Side-chain changes in a minibinder against a YdhG-like protein

A tryptophan on a β-strand was the landmark of the binding site on the target, a YdhG-like domain-containing protein from Sphingobacteriaceae. The site also offered tyrosines, methionines and charged side chains to a helical minibinder of 64 residues.

Target sequence: MKTDFIEIFQTIRAVLQPYATLGFSNRINSETTYDLWSDKNVVIDGEKRNELYFAAVMIHKGHVGFYYMPVYAEPEMKRIFDPSLLKLLKGKSCFHIKKLDDALLGHIENALAEGYRLYKEKAWV

Starting binder: GEEEERRRKIIAILRKYLPERDIPDALKVLDVFGADPVDDAEKMAPYMKEPGIVYVLRPFLRRQ

Here is the predicted structure of the unmutated complex.
């Protein structure tokens, strides 16, 4: 069980980093923030974009934020999350993490894999 | 009250990075991310200017 936010951040960053080799770009890699973007040209509801957000991890004062765009883009994805991850979702797109065990990390890994499949299916990455 | 003062502080932070016309959408983006304390808004506001998260999310904000 990790409760130190630096350790939690570093652990989640390590899970995100392989996706930078699967078509995503990393734009910020600092001691407190790591993010993943697609640079692909996409059309969202008739509006063109040259980029689309995918996920990030950021240290805040009271939690580590796991930012996860797929659940906002496609709310039906909530149905596939384990309750232990889903209960941490604040707003529509950010999981607030204060404690990280191996089970929760596995649920984050599964969410990333499912989000990646969604982005590939939609040609967003 | 306390809620109005907190909102005023968040708007002041956002104005450092965004034009006035984008502030309403930026507030919606903060809600999407569950950014309730002023500290969360301060950490996120530079990210809104770079890499332009408000612009990128705008189509999603228009959904019901």
């Amino acid at each position: 069980m990790k409760t130190d936010f630096i350790e939690i951040f570093q652990t989640i960053r390590a899970v995100l980093q392989p996706y930078a080799t699967l078509g995503f770009s990393n734009r910020i890699n600092s001691e407190t923030t790591y993010d993943l973007w697609s640079d692909k040209n996409v059309v969202i509801d008739g509006e063109k974009r040259n980029e689309l957000y995918f996920a990030a991890v950021m240290i805040h004062k009271g939690h580590v934020g796991f930012y996860y765009m797929p659940v906002y883009a496609e709310p039906e994805m909530k149905r596939i999350f384990d309750p232990s991850l889903l209960k941490l979702l604040k707003g529509k797109s950010c999981f607030h993490i204060k404690k990280l065990d191996d089970a929760l990390l596995g649920h984050i890994e599964n969410a990333l894999a499912e989000g990646y499949r969604l982005y590939k299916e939609k040609a967003w990455v | 009250g306390e809620e109005e003062e907190r909102r005023r502080k968040i708007i002041a932070i956002l104005r450092k990075y965004l034009p006035e016309r984008d502030i309403p959408d930026a507030l919606k983006v903060l809600d999407v991310f569950g950014a309730d304390p002023v500290d969360d808004a301060e950490k996120m506001a530079p990210y809104m200017k770079e890499p332009g998260i408000v612009y990128v999310l705008r189509p999603f904000l228009r959904r019901q």

All structures and binding outcomes here were estimated computationally, and none was measured. Each round made one or more changes to the parent sequence, meaning the best binder found up to that point.

1. The change I53→Q replaced a binder isoleucine in helix 4 that rested against target W37 and Y53. In silico, affinity fell far below that of the parent sequence, which was kept. No reliable bound arrangement emerged, probably because a polar amide was a poor substitute for hydrocarbon against these aromatic rings.

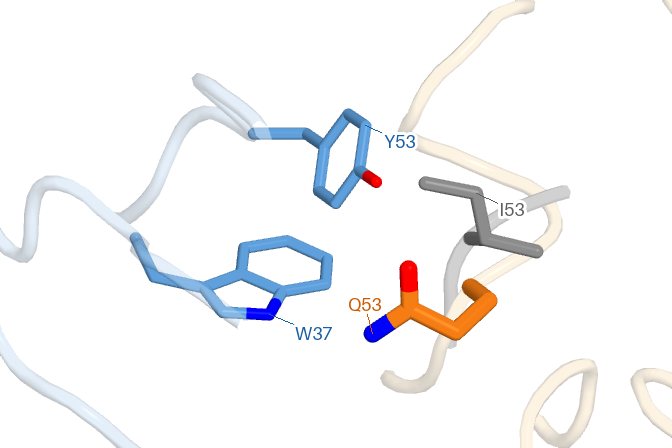
I53→Q near target W37 and Y53, with the variant laid onto the parent's pose, the old side chain in gray, the new one in orange and target residues in blue. Each close-up shows one of several predicted models, with close polar atoms joined by dashes; the text follows the consensus of the predictions, so the two can differ.

2. In helix 3, K43→Y replaced a lysine that lay against target M58. The sequence containing it was predicted to bind far more loosely and was discarded. The binder could not be placed with confidence, so no contacts explained the loss, although a rigid ring may not have fitted where a flexible chain had.

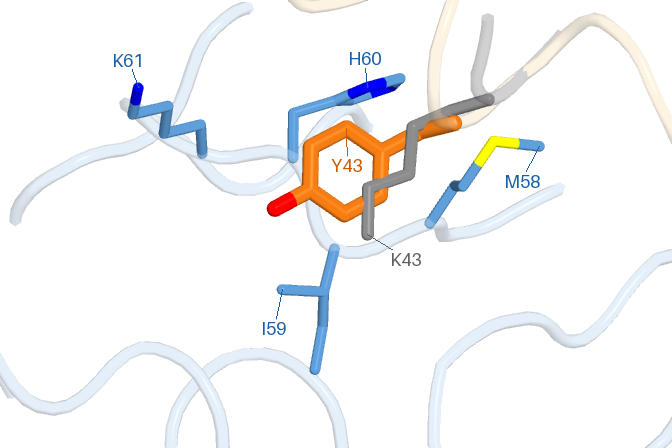
K43→Y beside target M58, I59, H60 and K61.

3. The change V32→Q altered a helix 2 valine that touched target Y72 while its backbone hydrogen-bonded to the backbone of target K92 and S93. Glutamine here strongly disfavored predicted binding, and valine stayed. The model found no convincing complex, suggesting that a longer, polar side chain did not suit this close approach of the backbones.

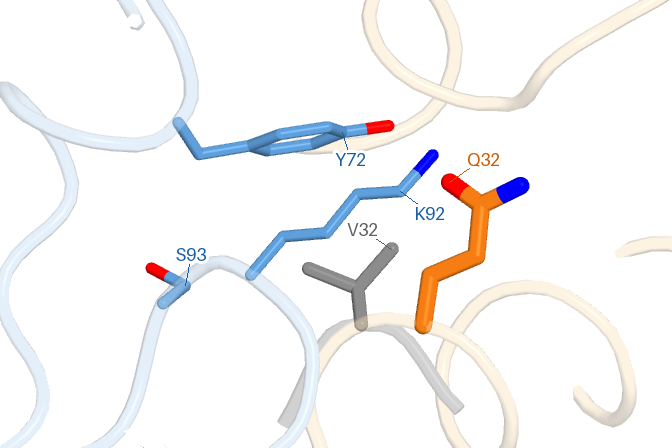
V32→Q near target Y72, K92 and S93, with the variant laid onto the parent's pose.

4. In helix 4, F60→W enlarged a ring seated among target I44, L52, M69, Y72, A73 and W124. With this change, the binder's expected engagement was impaired, and the parent sequence stood. Tryptophan reached the same residues but lost the backbone hydrogen bond to target Y72. The salt bridge from binder R62 to target E47 and the hydrogen bond from binder R63 to target A73 were among the other losses, as though the larger ring had displaced the helix.

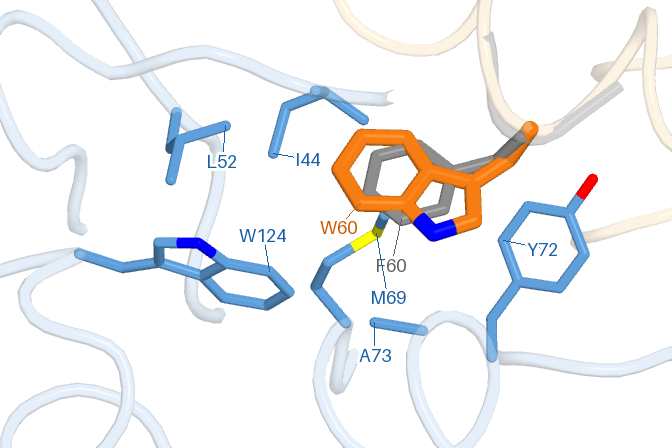
F60→W among target I44, L52, M69, Y72, A73 and W124.

5. The change I53→R returned to the isoleucine against target W37 and Y53. Computed affinity declined sharply, and the variant was dropped. Like glutamine, arginine gave no dependable complex, consistent with a need for nonpolar packing at this position.

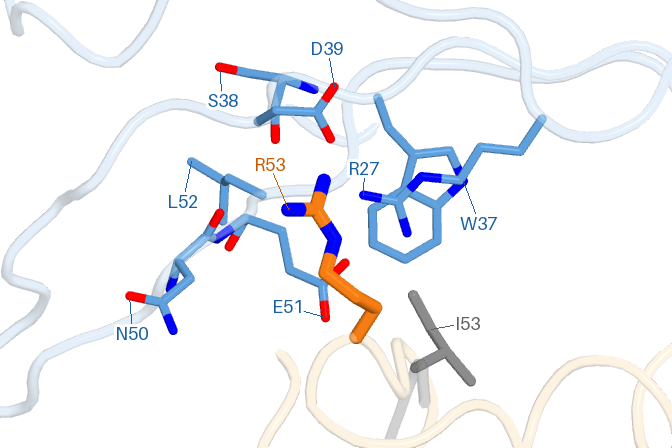
I53→R near target R27, W37, E51 and L52, with the variant laid onto the parent's pose.

6. In helix 2, F33→E put an acid in place of a ring that contacted target Y67 and S93. This sequence was predicted to bind much more loosely and was set aside. Its placement was uncertain, but it had probably lost aromatic packing while bringing a charge into a sheltered spot.

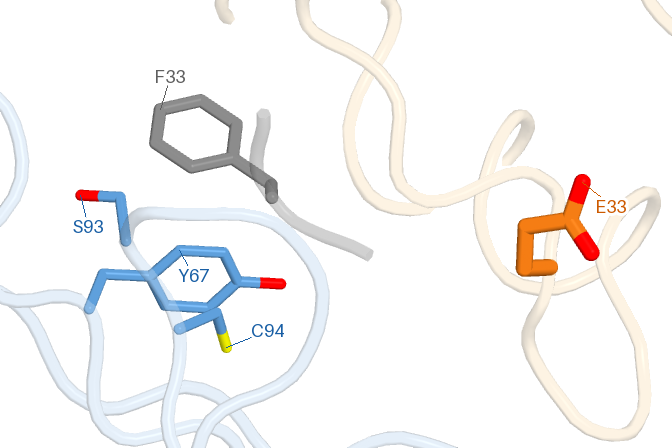
F33→E near target Y67, S93 and C94, with the variant laid onto the parent's pose.

7. The change L18→F affected a binder loop residue with no lasting target contact. It favored predicted binding and entered the parent sequence. The phenylalanine made no steady contact either. Elsewhere, binder M44 now met target H60 and binder Y47 moved from target W37 toward M58, while binder D40 lost its hydrogen bond to target H60. These shifts did not clearly explain the gain, which may have arisen from packing within the binder.

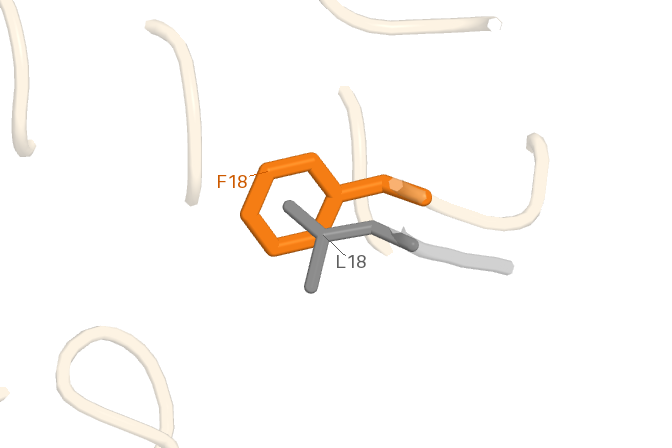
L18→F, with no target residue close enough to be drawn.

8. The change F33→K replaced the helix 2 ring, which now lay against target Y53, Y67 and S93. Once the binder took on lysine, its modelled engagement was severely impaired, so phenylalanine remained. Lysine only grazed target H96, and neighboring binder V32 lost its packing and backbone hydrogen bonds, despite new contacts elsewhere. Since both charges had fared badly, the position probably needed a hydrophobic group.

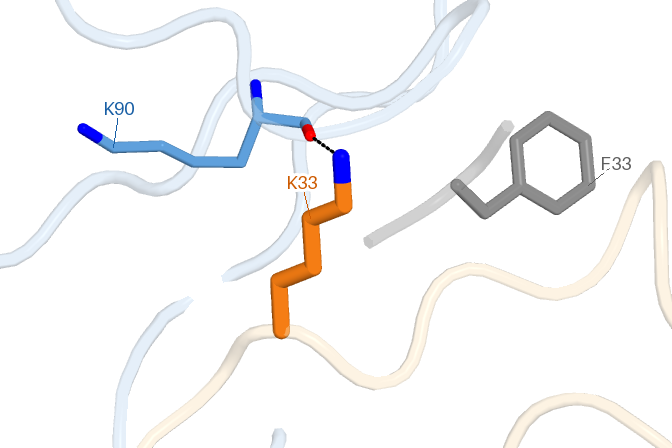
F33→K near target K90, with the parent binder laid onto the new pose.

9. This round combined V32→Q, G34→T and I53→V. The valine had contacted target Y72, K92 and S93, the loop glycine had brushed target K90, G91 and H96, and the isoleucine had covered target W37 and Y53. In silico, affinity declined steeply, and none of the changes was kept. No trustworthy complex formed. V32→Q had been damaging alone and could have accounted for this, leaving the other changes unjudged.

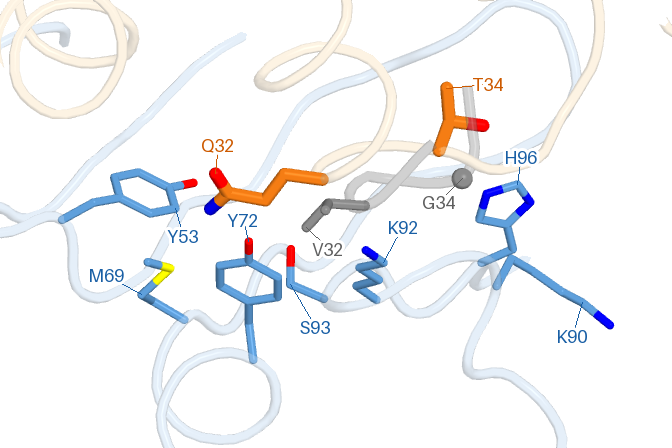
V32→Q and G34→T near target Y72, K90, K92, S93 and H96.

10. In helix 4, P59→R replaced a proline nestled against target I44, E47 and R49. The sequence containing arginine was predicted to bind far more loosely and was rejected. Arginine scarcely reached target E47, while binder Y55, V56 and F60 each lost a contact. The compact proline apparently offered a fit that a possible charge pair could not replace.

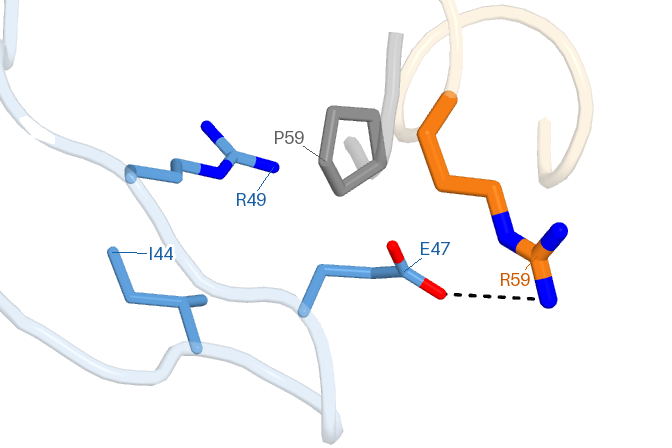
P59→R beside target I44, E47 and R49.

11. The change V32→I added a carbon to the valine beside target Y72, K92 and S93. This addition disfavored computed binding and was not retained. Isoleucine kept the packing and backbone hydrogen bonds, so the contacts gave no clear reason, though space may have been tight.

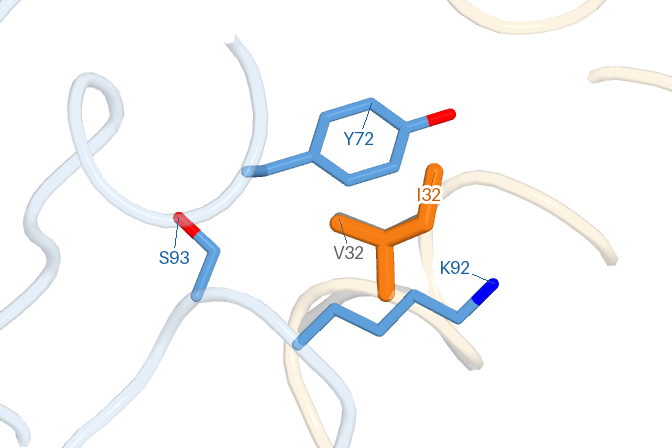
V32→I beside target Y72, K92 and S93.

12. At the end of helix 3, P51→L replaced a proline that touched target R27 and W37. With leucine, the binder's expected engagement was enhanced, and the change joined L18→F in the parent sequence. Leucine kept those partners and also reached target I28. Hydrogen bonds appeared from binder D40 to target H63 and from binder Y47 to target W37. The longer nonpolar side chain probably covered the patch beside the tryptophan more fully.

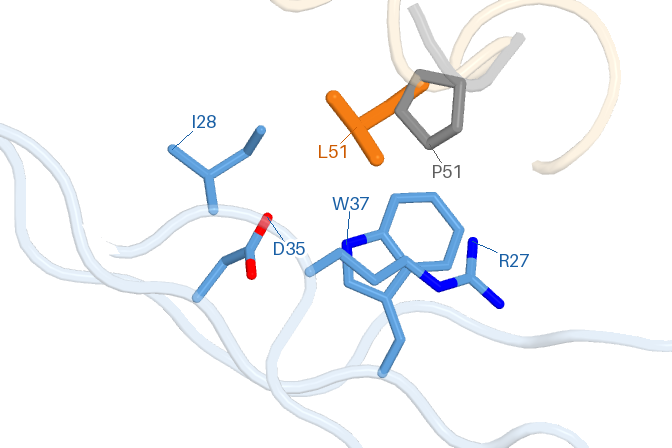
P51→L beside target R27, I28, D35 and W37.

13. In helix 4, R62→K exchanged the arginine that formed a salt bridge with target E47. In silico, affinity was about on par with the parent sequence, which was left unchanged. Lysine made the same bridge, suggesting that either positive group could serve.

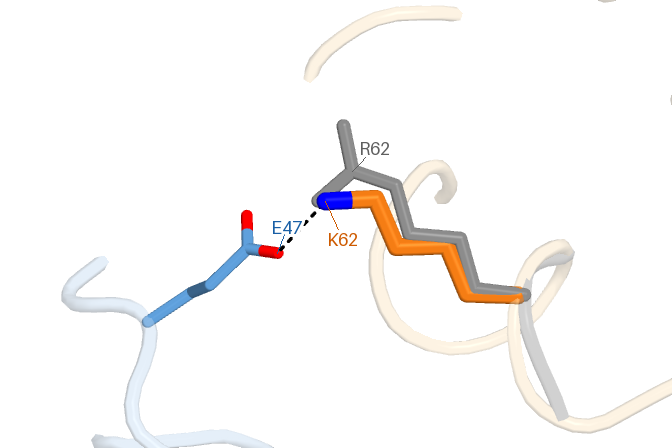
R62→K beside target E47.

14. This round combined D39→E and D40→L in helix 3 with Y55→E in helix 4. Binder D39 had paired with target K61, binder D40 had contacted target H60 and H63, and binder Y55 had leaned on and hydrogen-bonded to target R49. The sequence was predicted to bind more loosely and was not kept. Binder E55 formed a salt bridge with target R49, but binder E39 had no steady partner and binder L40 lacked the hydrogen bond to target H63. Binder K43 and M44 also lost contacts, so helix 3 may have loosened, although no single change could be blamed.

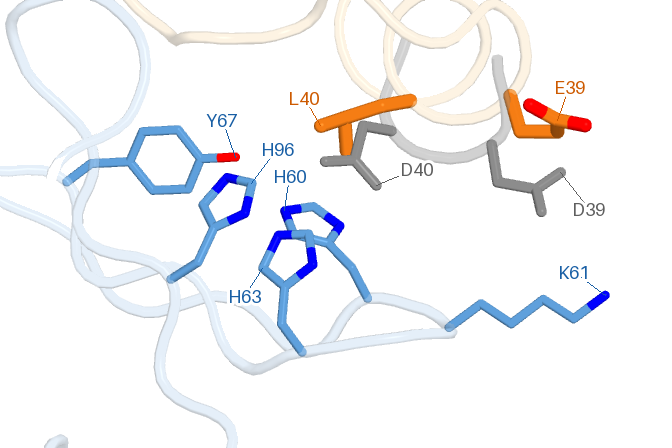
D39→E and D40→L near target H60, K61 and H63.

15. The change P59→H revisited the proline against target I44, E47 and R49. Histidine here strongly disfavored predicted binding, and proline stayed. Of those partners, only target R49 remained. As with arginine, a larger polar side chain seemed unable to occupy the proline's niche.

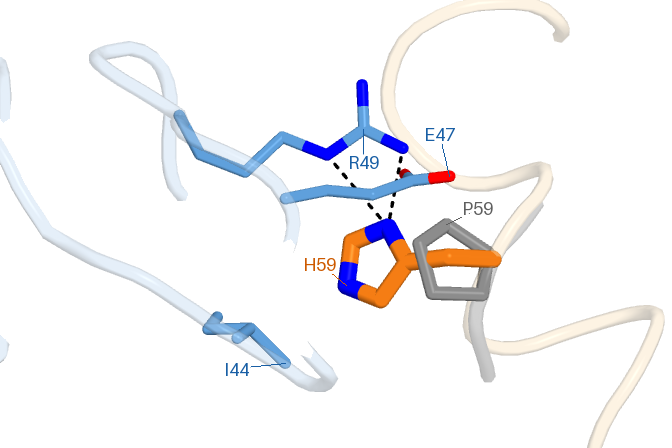
P59→H beside target I44, E47 and R49.

16. The change V32→H put a ring in place of the valine next to target Y72, K92 and S93. When the binder took it on, modelled engagement was greatly impaired, and the variant was discarded. Histidine retained the backbone pairing, added packing against target M69, K92 and S93, and gained a hydrogen bond to that serine. However, binder Y47 lost its hydrogen bond to target W37, and binder V56 parted from target L52. Crowding or burial of polar atoms may have outweighed the added contacts.

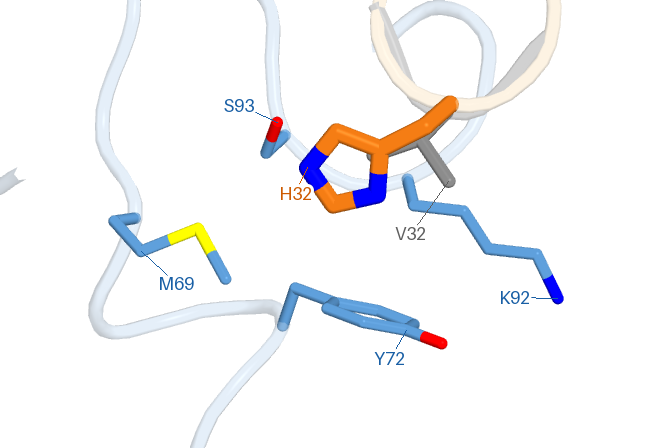
V32→H among target M69, Y72, K92 and S93.

17. This round combined D31→E, V32→L and Y55→F. The helix 2 aspartate had skimmed target G91 and K92, the valine had met target Y72, K92 and S93, and the tyrosine had held target R49. Computed affinity declined greatly, leaving the parent sequence in place. Glutamate remained peripheral, leucine pressed additionally on target K92 and S93, and phenylalanine lacked the side-chain hydrogen bond to target R49. Excess bulk at binder position 32 would fit the earlier rounds, but the effects were not separated.

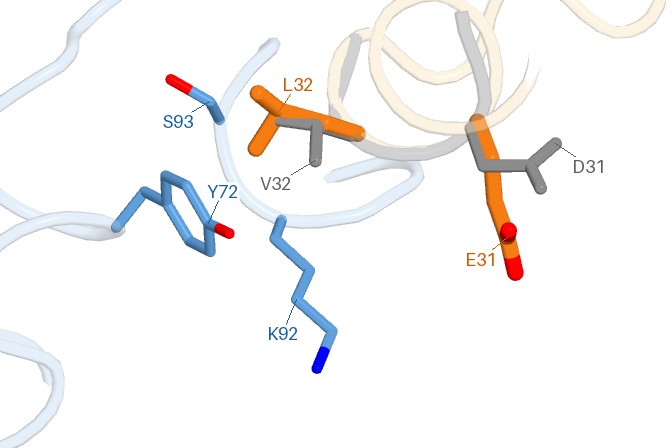
V32→L and D31→E near target Y72, K92 and S93.

18. This round combined P37→T, L57→F and Q64→D. The helix 4 leucine had touched target M69, whereas the loop proline and terminal glutamine had no steady partners. The sequence was predicted to bind more tightly, and all three changes were carried forward. Binder F57 spanned target Y53, M69 and Y72, binder D64 formed a salt bridge with target K92, and binder T37 made no lasting contact. Broader aromatic packing and the new charge pair were both plausible contributors, but no change was tested alone.

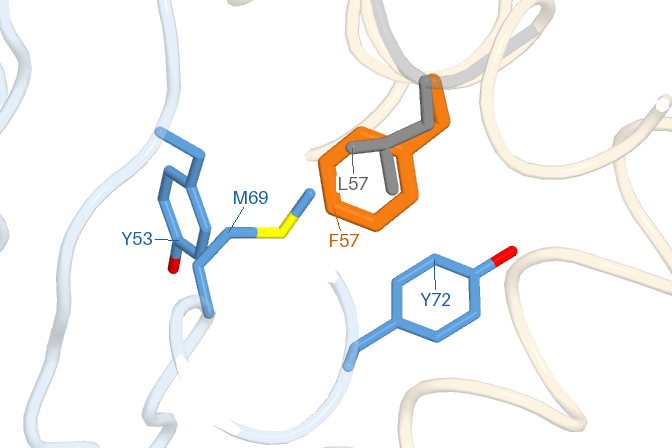
L57→F among target Y53, M69 and Y72.

The best design overall carried L18→F, P37→T, P51→L, L57→F and Q64→D, and its predicted binding was far better than that of the starting binder.

Final binder: GEEEERRRKIIAILRKYFPERDIPDALKVLDVFGADTVDDAEKMAPYMKELGIVYVFRPFLRRD

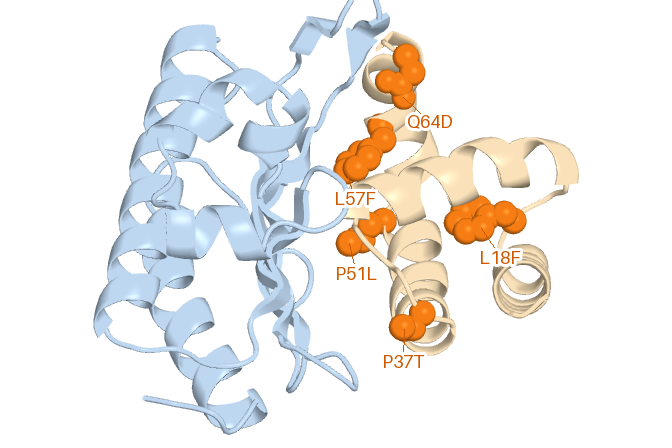
The whole final complex, with the target in pale blue, the binder in pale orange and side chains that differ from the start as orange spheres.

Against this target, the predictions favored a closely fitted hydrophobic core. Binder F33 lay on target Y53 and Y67, binder F60 filled the pocket bounded by target I44, Y72 and W124, and binder L51 and I53 covered target W37. Compact residues were preferred at binder V32, whose backbone paired with target K92 and S93, and at binder P59. Phenylalanine was also favored at binder position 18, away from the interface, and at position 57 as part of a combined change.

Around this core, the favored design kept polar links from binder D39, Y47, Y55, R63 and D64 to target K61, D35, R49, D45 and K92, respectively, and either arginine or lysine served at binder position 62. The predictions argued against charge at binder position 33, polar residues at 53, larger side chains at 32 and 59, tyrosine at 43 and tryptophan at 60.